Substitutions in a minibinder directed at a STAS domain-containing protein

The starting design was a 94-residue helical minibinder, modelled with its first and third helices lying against a STAS domain-containing protein from Lactobacillales. All structures were computed rather than measured, so every effect on binding should be read as a prediction.

Target sequence, possibly one domain of the protein: MLLSIFVFIAKVSKLKFNKANETIYISGQLFFASANSLIEYFEKQDPQENIMIDLSHVHIWDESGIDALFATLNILDTKYHSYKIVGLQTTNMKLKAKIDSINSL

Starting binder sequence: NLDAARKAEIVLGLMFFGRSLVDRAADSDDDDLLERALSILIDLTDVALDIVDSVDDDGLDEDKRLAKRFLRSVRRVVEDDRDYVRELKRERAQ

The predicted pose of the binder on its target:
């Protein structure tokens, strides 16, 4: 029950999505408990021509969070003509290189 | 002889404190400070693993398993980040 409180506290730190002016602002803690909500959000978005995704307030904690972000990038490749990822602070070299490549297009 | 609730609170406090140190170090543009902050977060993660392991309640075995899996995954990510920062430091020292 009490470590269930630890998991419960982590769940109440849910990702927050705010869409305004072709920018999606995402905030919160990205880890195993929130990873699916990131993927599900973008799976539900209608295709459109351009979008900017602002990750300035996202913290990636674990491997599940990194994997979810890569999965999200794959979804974005199929849904948007063009997109950019801004604000992410990460030292994961593969993720950084992928985002740099996307933003250079 | 702390109970499981207090131990869980300590674990959360250590992890968010360590994350705050890393975030501030990353903003400082100081690679030495960032490497030290990442090392501290690794050490705090190891302390958190020991605290979770010390929870003595058979009714919490699944919760302990999930917490340890999460903390080990955090540790791997932070360790990889520290390796990257160490490589940057070596390149810049030339």
């Amino acid at each position: 029950m009490l470590l269930s409180i630890f998991v419960f506290i982590a769940k109440v730190s849910k990702l927050k999505f705010n869409k305004a002016n072709e920018t999606i602002y995402i905030s919160g803690q990205l880890f195993f408990a929130s990873a699916n909500s990131l993927i599900e959000y973008f799976e539900k978005q209608d295709p459109q021509e351009n979008i900017m995704i602002d990750l300035s307030h996202v913290h990636i904690w674990d491997e599940s969070g990194i994997d979810a972000l890569f999965a999200t990038l794959n979804i974005l490749d199929t849904k948007y003509h063009s997109y950019k990822i801004v604000g992410l602070q990460t030292t994961n070299m593969k993720l950084k290189a992928k985002i740099d490549s996307i933003n250079s297009l | 002889n702390l109970d499981a609730a207090r131990k869980a609170e300590i674990v959360l406090g250590l992890m968010f404190f360590g994350r705050s140190l890393v975030d501030r170090a990353a903003d400082s543009d100081d690679d030495d400070l960032l490497e030290r902050a990442l090392s501290i977060l690794i050490d705090l993660t190891d302390v958190a693993l020991d605290i979770v392991d010390s929870v003595d309640d058979d009714g919490l075995d699944e919760d302990k398993r999930l917490a340890k899996r999460f903390l080990r995954s955090v540790r791997r990510v932070v360790e990889d980040d520290r390796d990257y920062v160490r490589e940057l430091k070596r390149e810049r020292a030339q």

From binder helix 1, Met15, Phe16 and Arg19 gathered around target Trp61, while Leu12 met target Ile9. From helix 3, Phe70 and Val74 also lay against target Trp61, Ser73 and Arg76 made polar contacts with target Glu63, and Asp81 and Tyr84 reached target Thr91 and Met93, respectively. Each candidate carried substitutions in the binder and was compared with the template, the best design up to that point.

The first candidate was V52W/S73R. Val52 in helix 2 had no stable contact with the target, whereas Ser73 hydrogen-bonded to the backbone and side chain of target Glu63. The pair scored far below the template, and no reliable binding pose emerged. Arginine was probably too long to reproduce the close bonds of serine, although a bulky tryptophan could also have disturbed the binder's own packing.

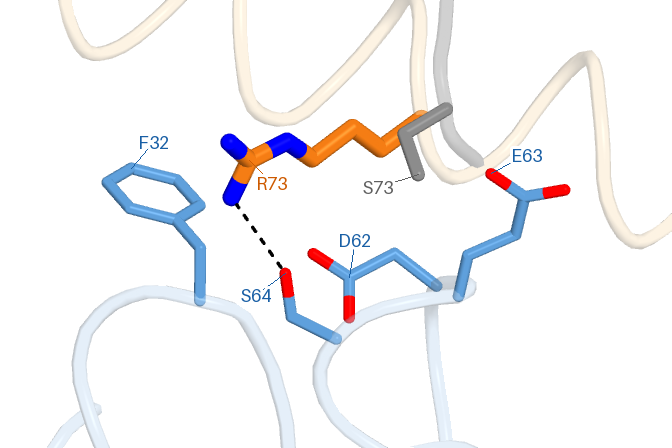
S73R is shown near target Phe32, Asp62, Glu63 and Ser64, with the old side chain gray, the new one orange and target residues blue. Each close-up shows one of several predicted models, with close polar atoms joined by dashes; a bond that most other predictions lack is treated as absent in the text.

L41Q replaced a helix 2 leucine that made no consistent target contact. It was predicted to be strongly beneficial, and the candidate became the template. Gln41 only grazed target Trp61, which hardly explained so large a gain. An indirect effect on how the helices sat together was possible.

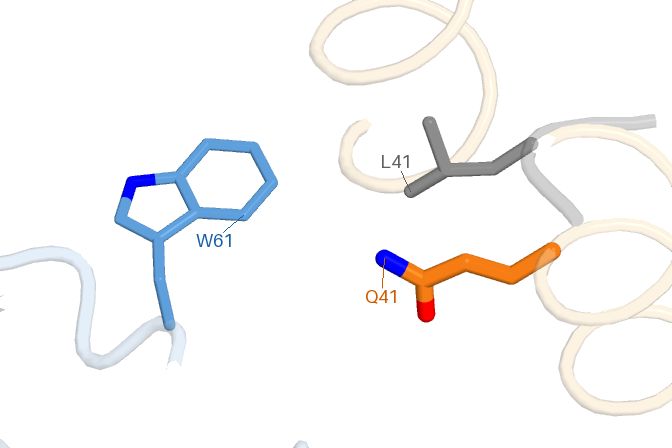
L41Q is shown with target Trp61.

In L12F/F16A, both sites lay in helix 1, where Leu12 had rested on target Ile9 and Phe16 on target Gln29 and Trp61. The candidate was inferior by the score. Phe12 made only marginal contact with target Ile9, and Ala16 no longer engaged the target. Loss of aromatic packing was a plausible cause, though a poor fit of the larger residue at position 12 may have contributed.

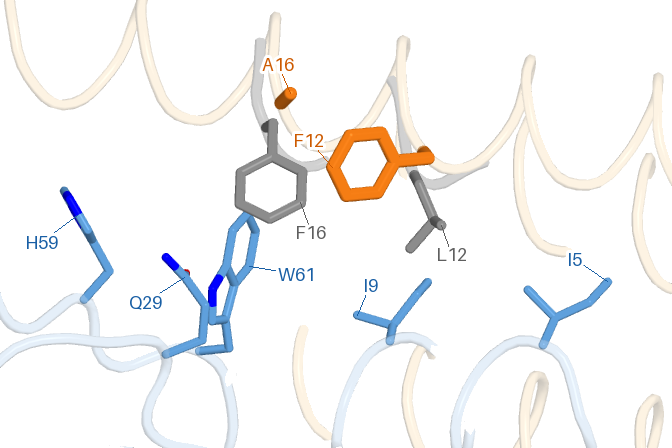
F16A and L12F are shown among target Ile5, Ile9, Gln29, His59 and Trp61.

R76K exchanged one basic residue for another in helix 3, where Arg76 lay against target Glu63 and formed a salt bridge with it. The substitution was predicted to be neutral and was not retained. Lys76 still touched the glutamate without the salt bridge, and a hydrogen bond from binder Asp81 to the backbone of target Asn92 disappeared. Neither interaction seemed essential.

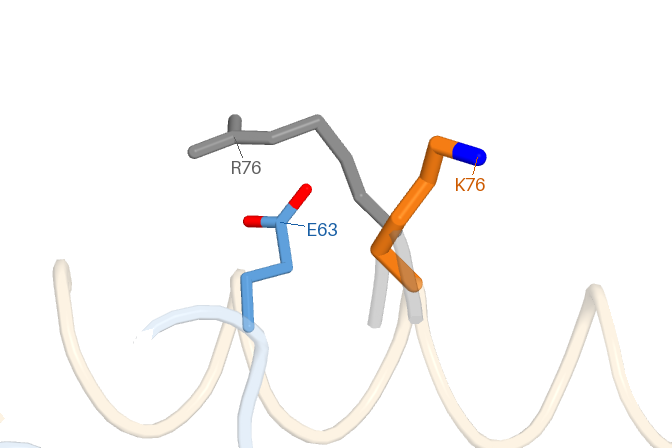
R76K is shown beside target Glu63.

F16T/V22T/D23S altered helix 1 at Phe16, which contacted target Gln29 and Trp61, at Val22, which met target Thr91, and at Asp23, which brushed target His59. This candidate scored far below the template. Neither threonine held a target contact, and Ser23 only skimmed target Gln89. Binder Val11 gained contact with target Ile5, while Val77 lost target Ile66. Replacing two hydrophobic side chains with small polar ones probably removed useful packing.

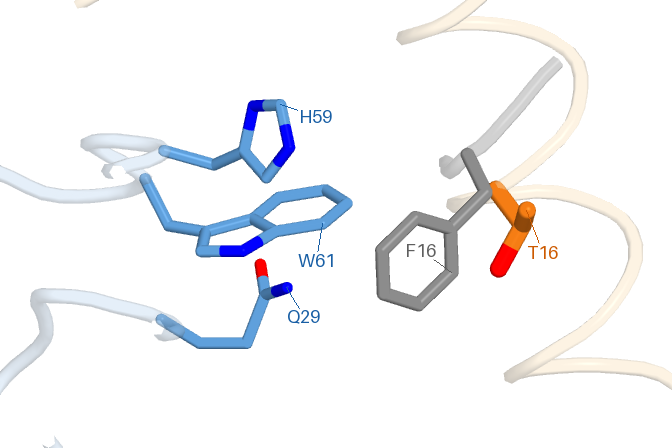
F16T is shown with target Gln29, His59 and Trp61.

R19S/F70Y/V74L changed three residues that touched target Trp61. Arg19 also met target His59 and hydrogen-bonded to the backbone of target Ile60, Phe70 contacted target Phe6, Phe31, Phe32 and Asp62, and Val74 touched that same aspartate. The combination was predicted to be strongly deleterious. The binder adopted a different pose, with Tyr70 against target Leu3 and Ile5 and with Ser19 and Leu74 disengaged. The original site may have needed the arginine or lacked room for the larger side chains.

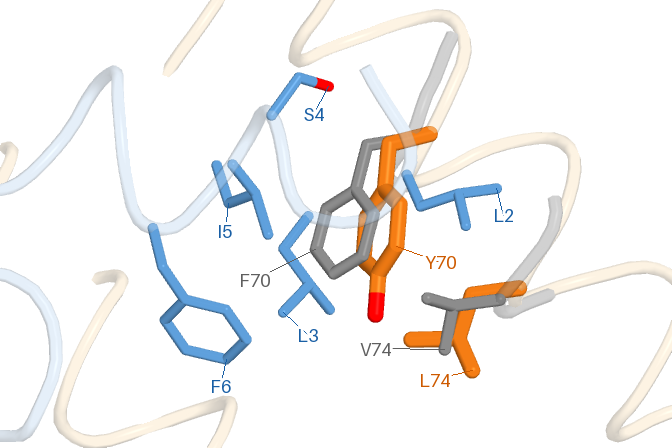
F70Y and V74L are shown near target Leu2, Leu3, Ser4, Ile5 and Phe6, with the old binder laid onto the new pose.

K64V/A67L/F70V lay in helix 3. Lys64 had grazed target Leu2, Ala67 had met target Phe6, and Phe70 had occupied the cluster of target aromatic rings. The candidate was far inferior by the score and could not be placed on the target with confidence. Valine probably could not fill the space left by the phenyl ring, although that substitution was not tested alone.

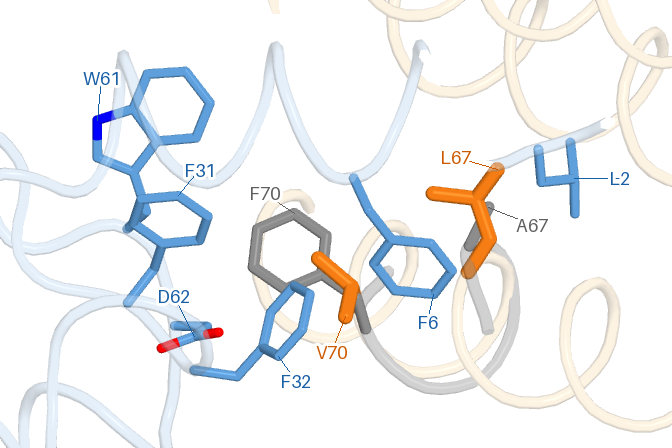
F70V and A67L are shown among target Leu2, Phe6, Phe31, Phe32, Trp61 and Asp62.

D81V replaced a helix 3 aspartate that, in this template, touched target Thr91 and Asn92 and hydrogen-bonded to the backbone of the latter. It scored far below the template and yielded no dependable pose. Because R76K had lost the same bond without penalty, valine itself was the likelier problem, as its beta-branched side chain is less favorable in a helix and has little reach.

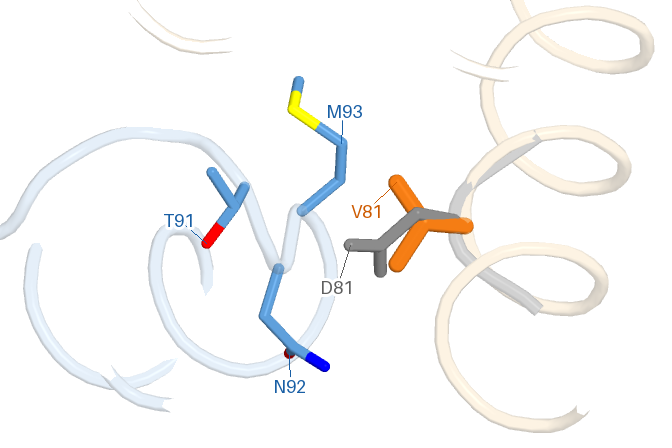
D81V is shown near target Thr91, Asn92 and Met93, with the variant laid onto the earlier design's pose.

V55I/L60F/L66V involved the loop before helix 3 and the early part of that helix. Val55 had brushed target Leu2, Leu60 had brushed target Met1 and Leu2, and Leu66 had rested on target Phe32. The candidate was superior by the score and became the template. Ile55 made no stable contact and Phe60 only grazed target Leu3, but Val66 met both target Phe6 and Phe32. A better fit against these rings may have helped, though the gain could not be assigned to one substitution.

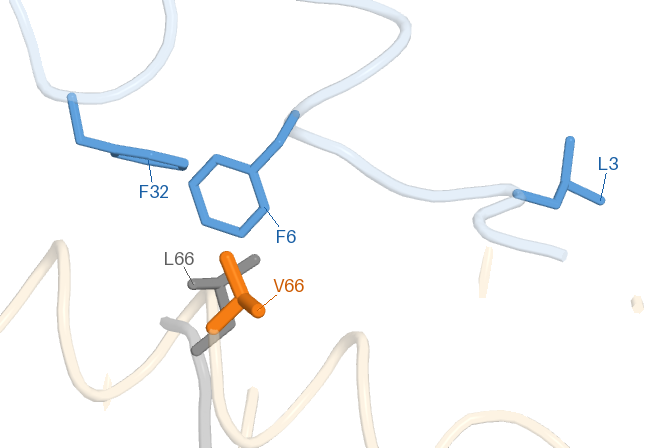
L66V is shown with target Leu3, Phe6 and Phe32.

A67L/R76K enlarged the alanine facing target Phe6 and again replaced the arginine paired with target Glu63. It was predicted to be neutral, and the template was unchanged. Both new residues kept their partners, although the salt bridge was absent. Binder Ser73 gained packing against target Glu63, and Leu12 lost contact with target Ile5. Leucine thus appeared tolerable at position 67, making it a less likely cause of the K64V/A67L/F70V result.

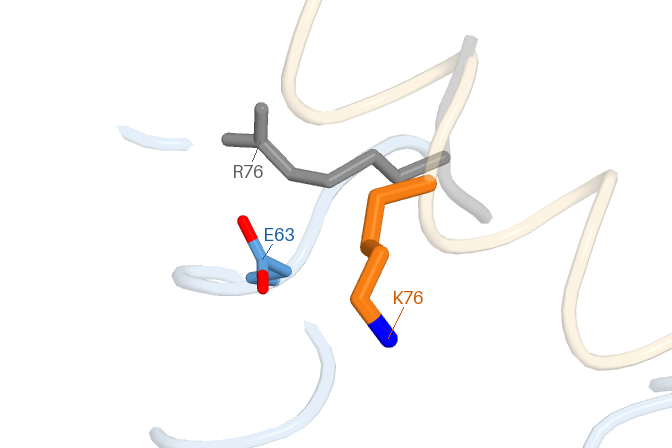
R76K is shown next to target Glu63.

In A8L/V11S/D81L, the helix 1 residues Ala8 and Val11 had both contacted target Ile5, while Asp81 had touched and hydrogen-bonded to target Thr91. The set was predicted to be strongly deleterious. Leu8 stayed on target Ile5, but Ser11 and the unchanged Leu12 lost it, and Leu81 met target Thr91 without a hydrogen bond. Thinner hydrophobic cover over the isoleucine offered one explanation, although the three effects were not separated.

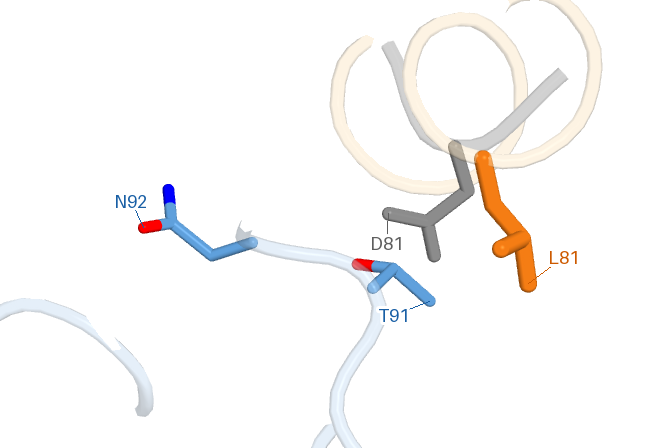
D81L is shown beside target Thr91 and Asn92.

L12V/V74N/D81E replaced Leu12, which by then contacted target Ile5, Phe8 and Ile9, together with Val74 on target Trp61 and Asp81 on target Thr91. It scored below the template. Val12 reached only target Ile9, Asn74 touched target Trp61 and hydrogen-bonded to its backbone, and Glu81 met target Thr91 without the former bond. The new hydrogen bond apparently did not offset the reduced packing or the cost of placing an amide in nonpolar surroundings.

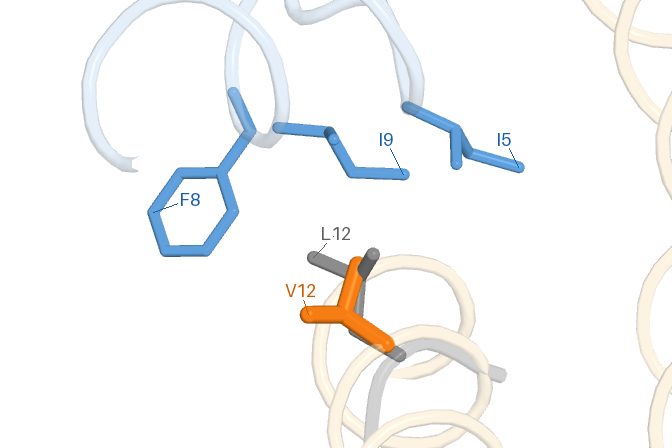
L12V is shown with target Ile5, Phe8 and Ile9.

F16Q/R76Y exchanged the ring lying on target Gln29 and Trp61 and the arginine bridged to target Glu63. The candidate was inferior by the score. Gln16 kept only a glancing contact with target Trp61, Tyr76 lay on target Glu63 without pairing its charge, and binder Val66 lost target Phe6. Since the salt bridge had seemed dispensable, the missing ring at position 16 was the more probable cause.

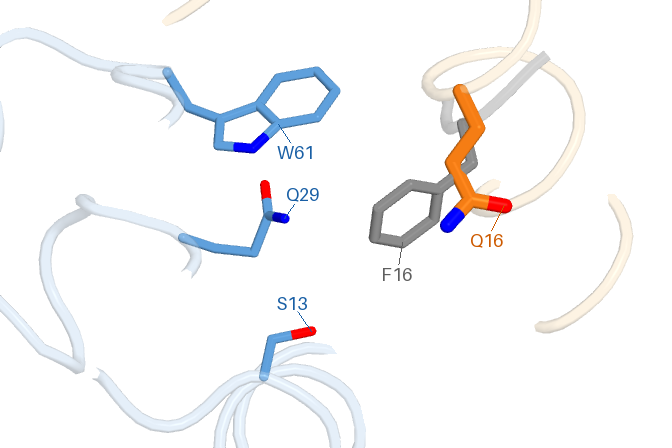
F16Q is shown near target Ser13, Gln29 and Trp61.

A8P/D81L changed Ala8, which sat on target Ile5, and Asp81, which was hydrogen-bonded to target Thr91. It scored above the template and was carried forward. Pro8 contacted target Leu3, Ser4 and Ile5, Leu81 lay against target Thr90, and binder Arg19 gained a hydrogen bond to target Gln89. Proline can be tolerated near the start of a helix, and its ring may have supplied useful packing. Neither substitution was isolated, but the result suggested that the poor showing of A8L/V11S/D81L involved its helix 1 changes.

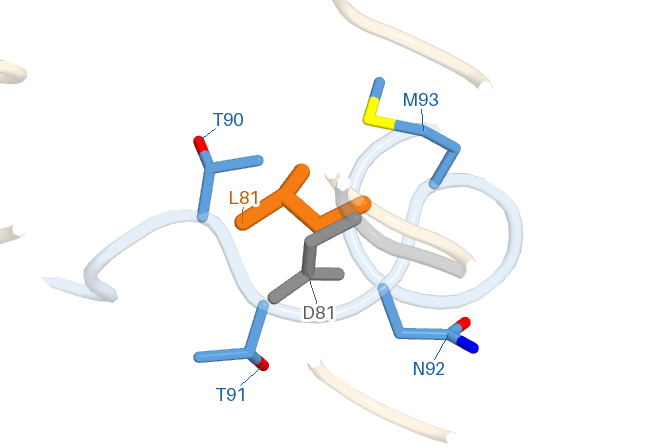
D81L is shown among target Thr90, Thr91, Asn92 and Met93.

V74N alone replaced the helix 3 valine resting on target Trp61. It was predicted to be strongly deleterious, and the binder's placement became uncertain. This supported a preference for a nonpolar side chain beside the tryptophan. The contacts did not explain why asparagine had allowed a defined pose in L12V/V74N/D81E, which was built on the previous template.

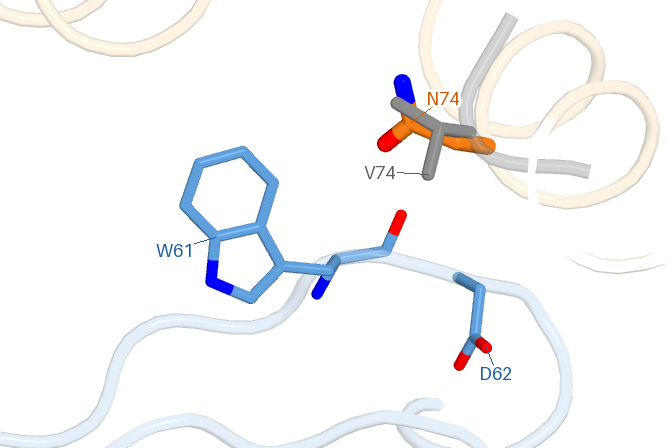
V74N is shown with target Trp61 and Asp62.

Y84L substituted the tyrosine late in helix 3 that lay against target Met93. The candidate was far inferior by the score. Leu84 still touched the methionine and binder Leu81 gained target Thr91, but Arg19 lost its bond to target Gln89 and Ala67 lost target Phe6. Aromatic rings pair well with methionine, and the distant losses suggested that tyrosine also helped to set the binder's orientation.

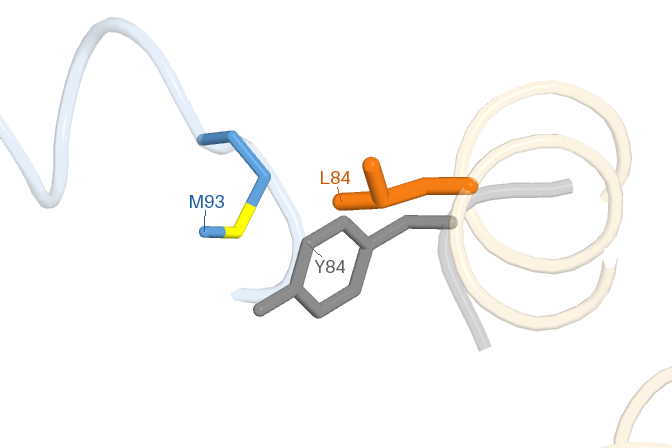
Y84L is shown beside target Met93.

F16E put an acidic residue in place of the helix 1 ring that contacted target Gln29 and Trp61. It scored far below the template, with no trustworthy model of the complex. A carboxylate is costly to remove from water and probably could not replace the ring's packing, in keeping with the lower-scoring candidates that carried alanine, threonine or glutamine here.

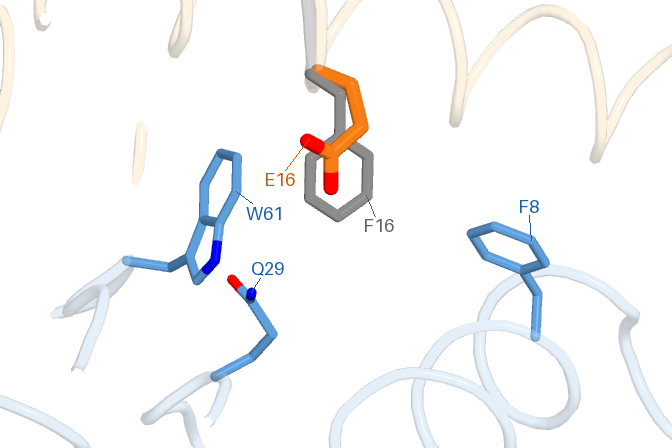
F16E is shown near target Phe8, Gln29 and Trp61, with the variant superimposed on the earlier design's pose.

V47R/V74N combined a change at Val47, a helix 2 residue without stable target contact, with replacement of the valine on target Trp61. The pair was predicted to be strongly deleterious and gave no well-defined pose. V74N alone had behaved the same way, so Arg47 evidently provided no rescue, and its own effect remained unknown.

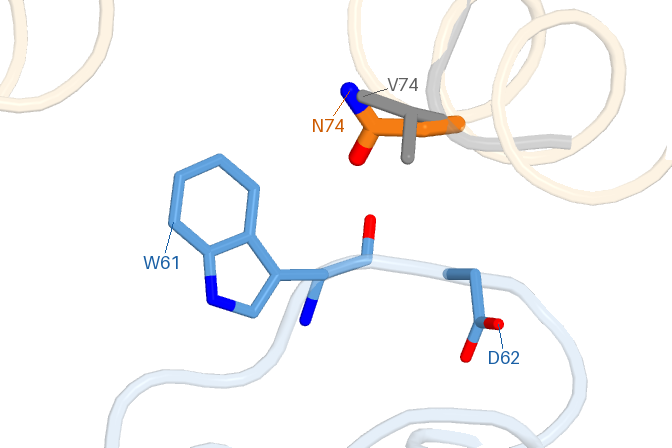
V74N is shown near target Trp61 and Asp62, with the variant laid onto the earlier design's pose.

D63E/S73A/V77R ran along helix 3. Binder Asp63 had touched target Leu3, Ser73 had hydrogen-bonded to target Glu63, and Val77 had nestled against target Asp62, Glu63 and Ile66. The candidate was far inferior by the score and could not be positioned reliably. Alanine lacked the bonding hydroxyl, and arginine may have been too large for the valine's site despite the nearby acids, but the individual contributions were unresolved.

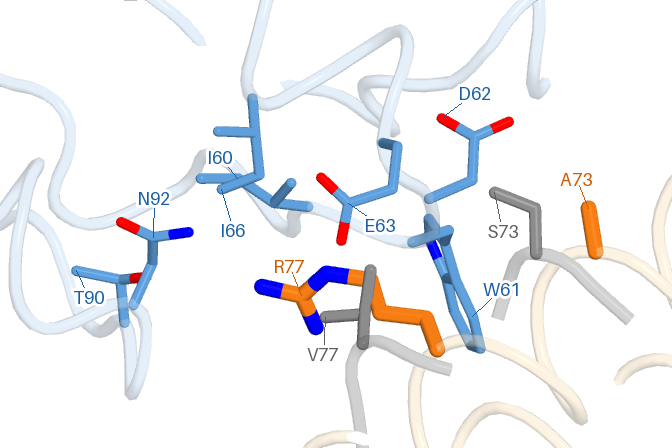
V77R and S73A are shown among target Ile60, Trp61, Asp62, Glu63, Ile66, Thr90 and Asn92.

The best design overall was the candidate that introduced A8P/D81L. It carried A8P/L41Q/V55I/L60F/L66V/D81L relative to the starting design, scored far above it, and had a confidently predicted interface.

Final binder sequence: NLDAARKPEIVLGLMFFGRSLVDRAADSDDDDLLERALSIQIDLTDVALDIVDSIDDDGFDEDKRVAKRFLRSVRRVVEDLRDYVRELKRERAQ

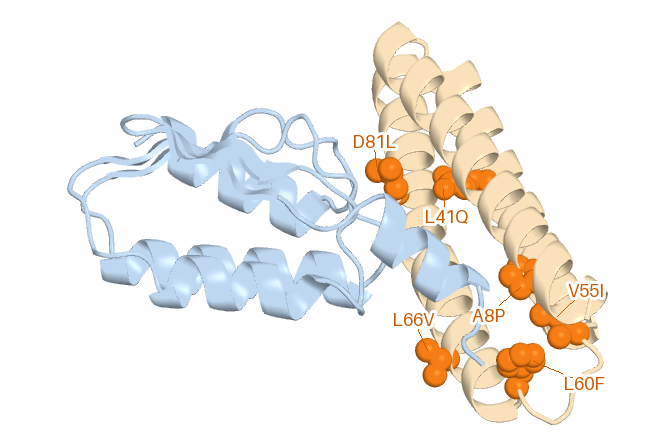
The final complex is shown with the target pale blue, the binder pale orange and the side chains that differ from the start as orange spheres.

Taken together, the predictions favored a binder that enclosed target Trp61 and the neighboring aromatic rings with closely fitting, mostly nonpolar side chains. On the binder, this meant phenylalanine at positions 16 and 70 and valine at 74, supported by Met15 and by Arg19 with its hydrogen bonds to target Ile60 and Gln89. Around this center, the favored design placed Pro8, Val11 and Leu12 over target Ile5, Val66 against target Phe6 and Phe32, Val77 against target Ile66, and the ring of Tyr84 on target Met93. At target Glu63 it kept the small hydroxyl side chain of Ser73, while either arginine or lysine served at binder position 76. Glutamine was strongly preferred to leucine at binder position 41 despite minimal target contact, and position 81 accommodated aspartate or, alongside Pro8, leucine.

The predictions most clearly disfavored glutamate at binder position 16, asparagine at 74, valine at 81 and leucine at 84, each of which was tested alone. Combined substitutions argued more tentatively against shrinking binder residues 11, 12, 16 or 19, altering Phe70, or placing arginine at 73 or 77, even though acidic target residues lay close by.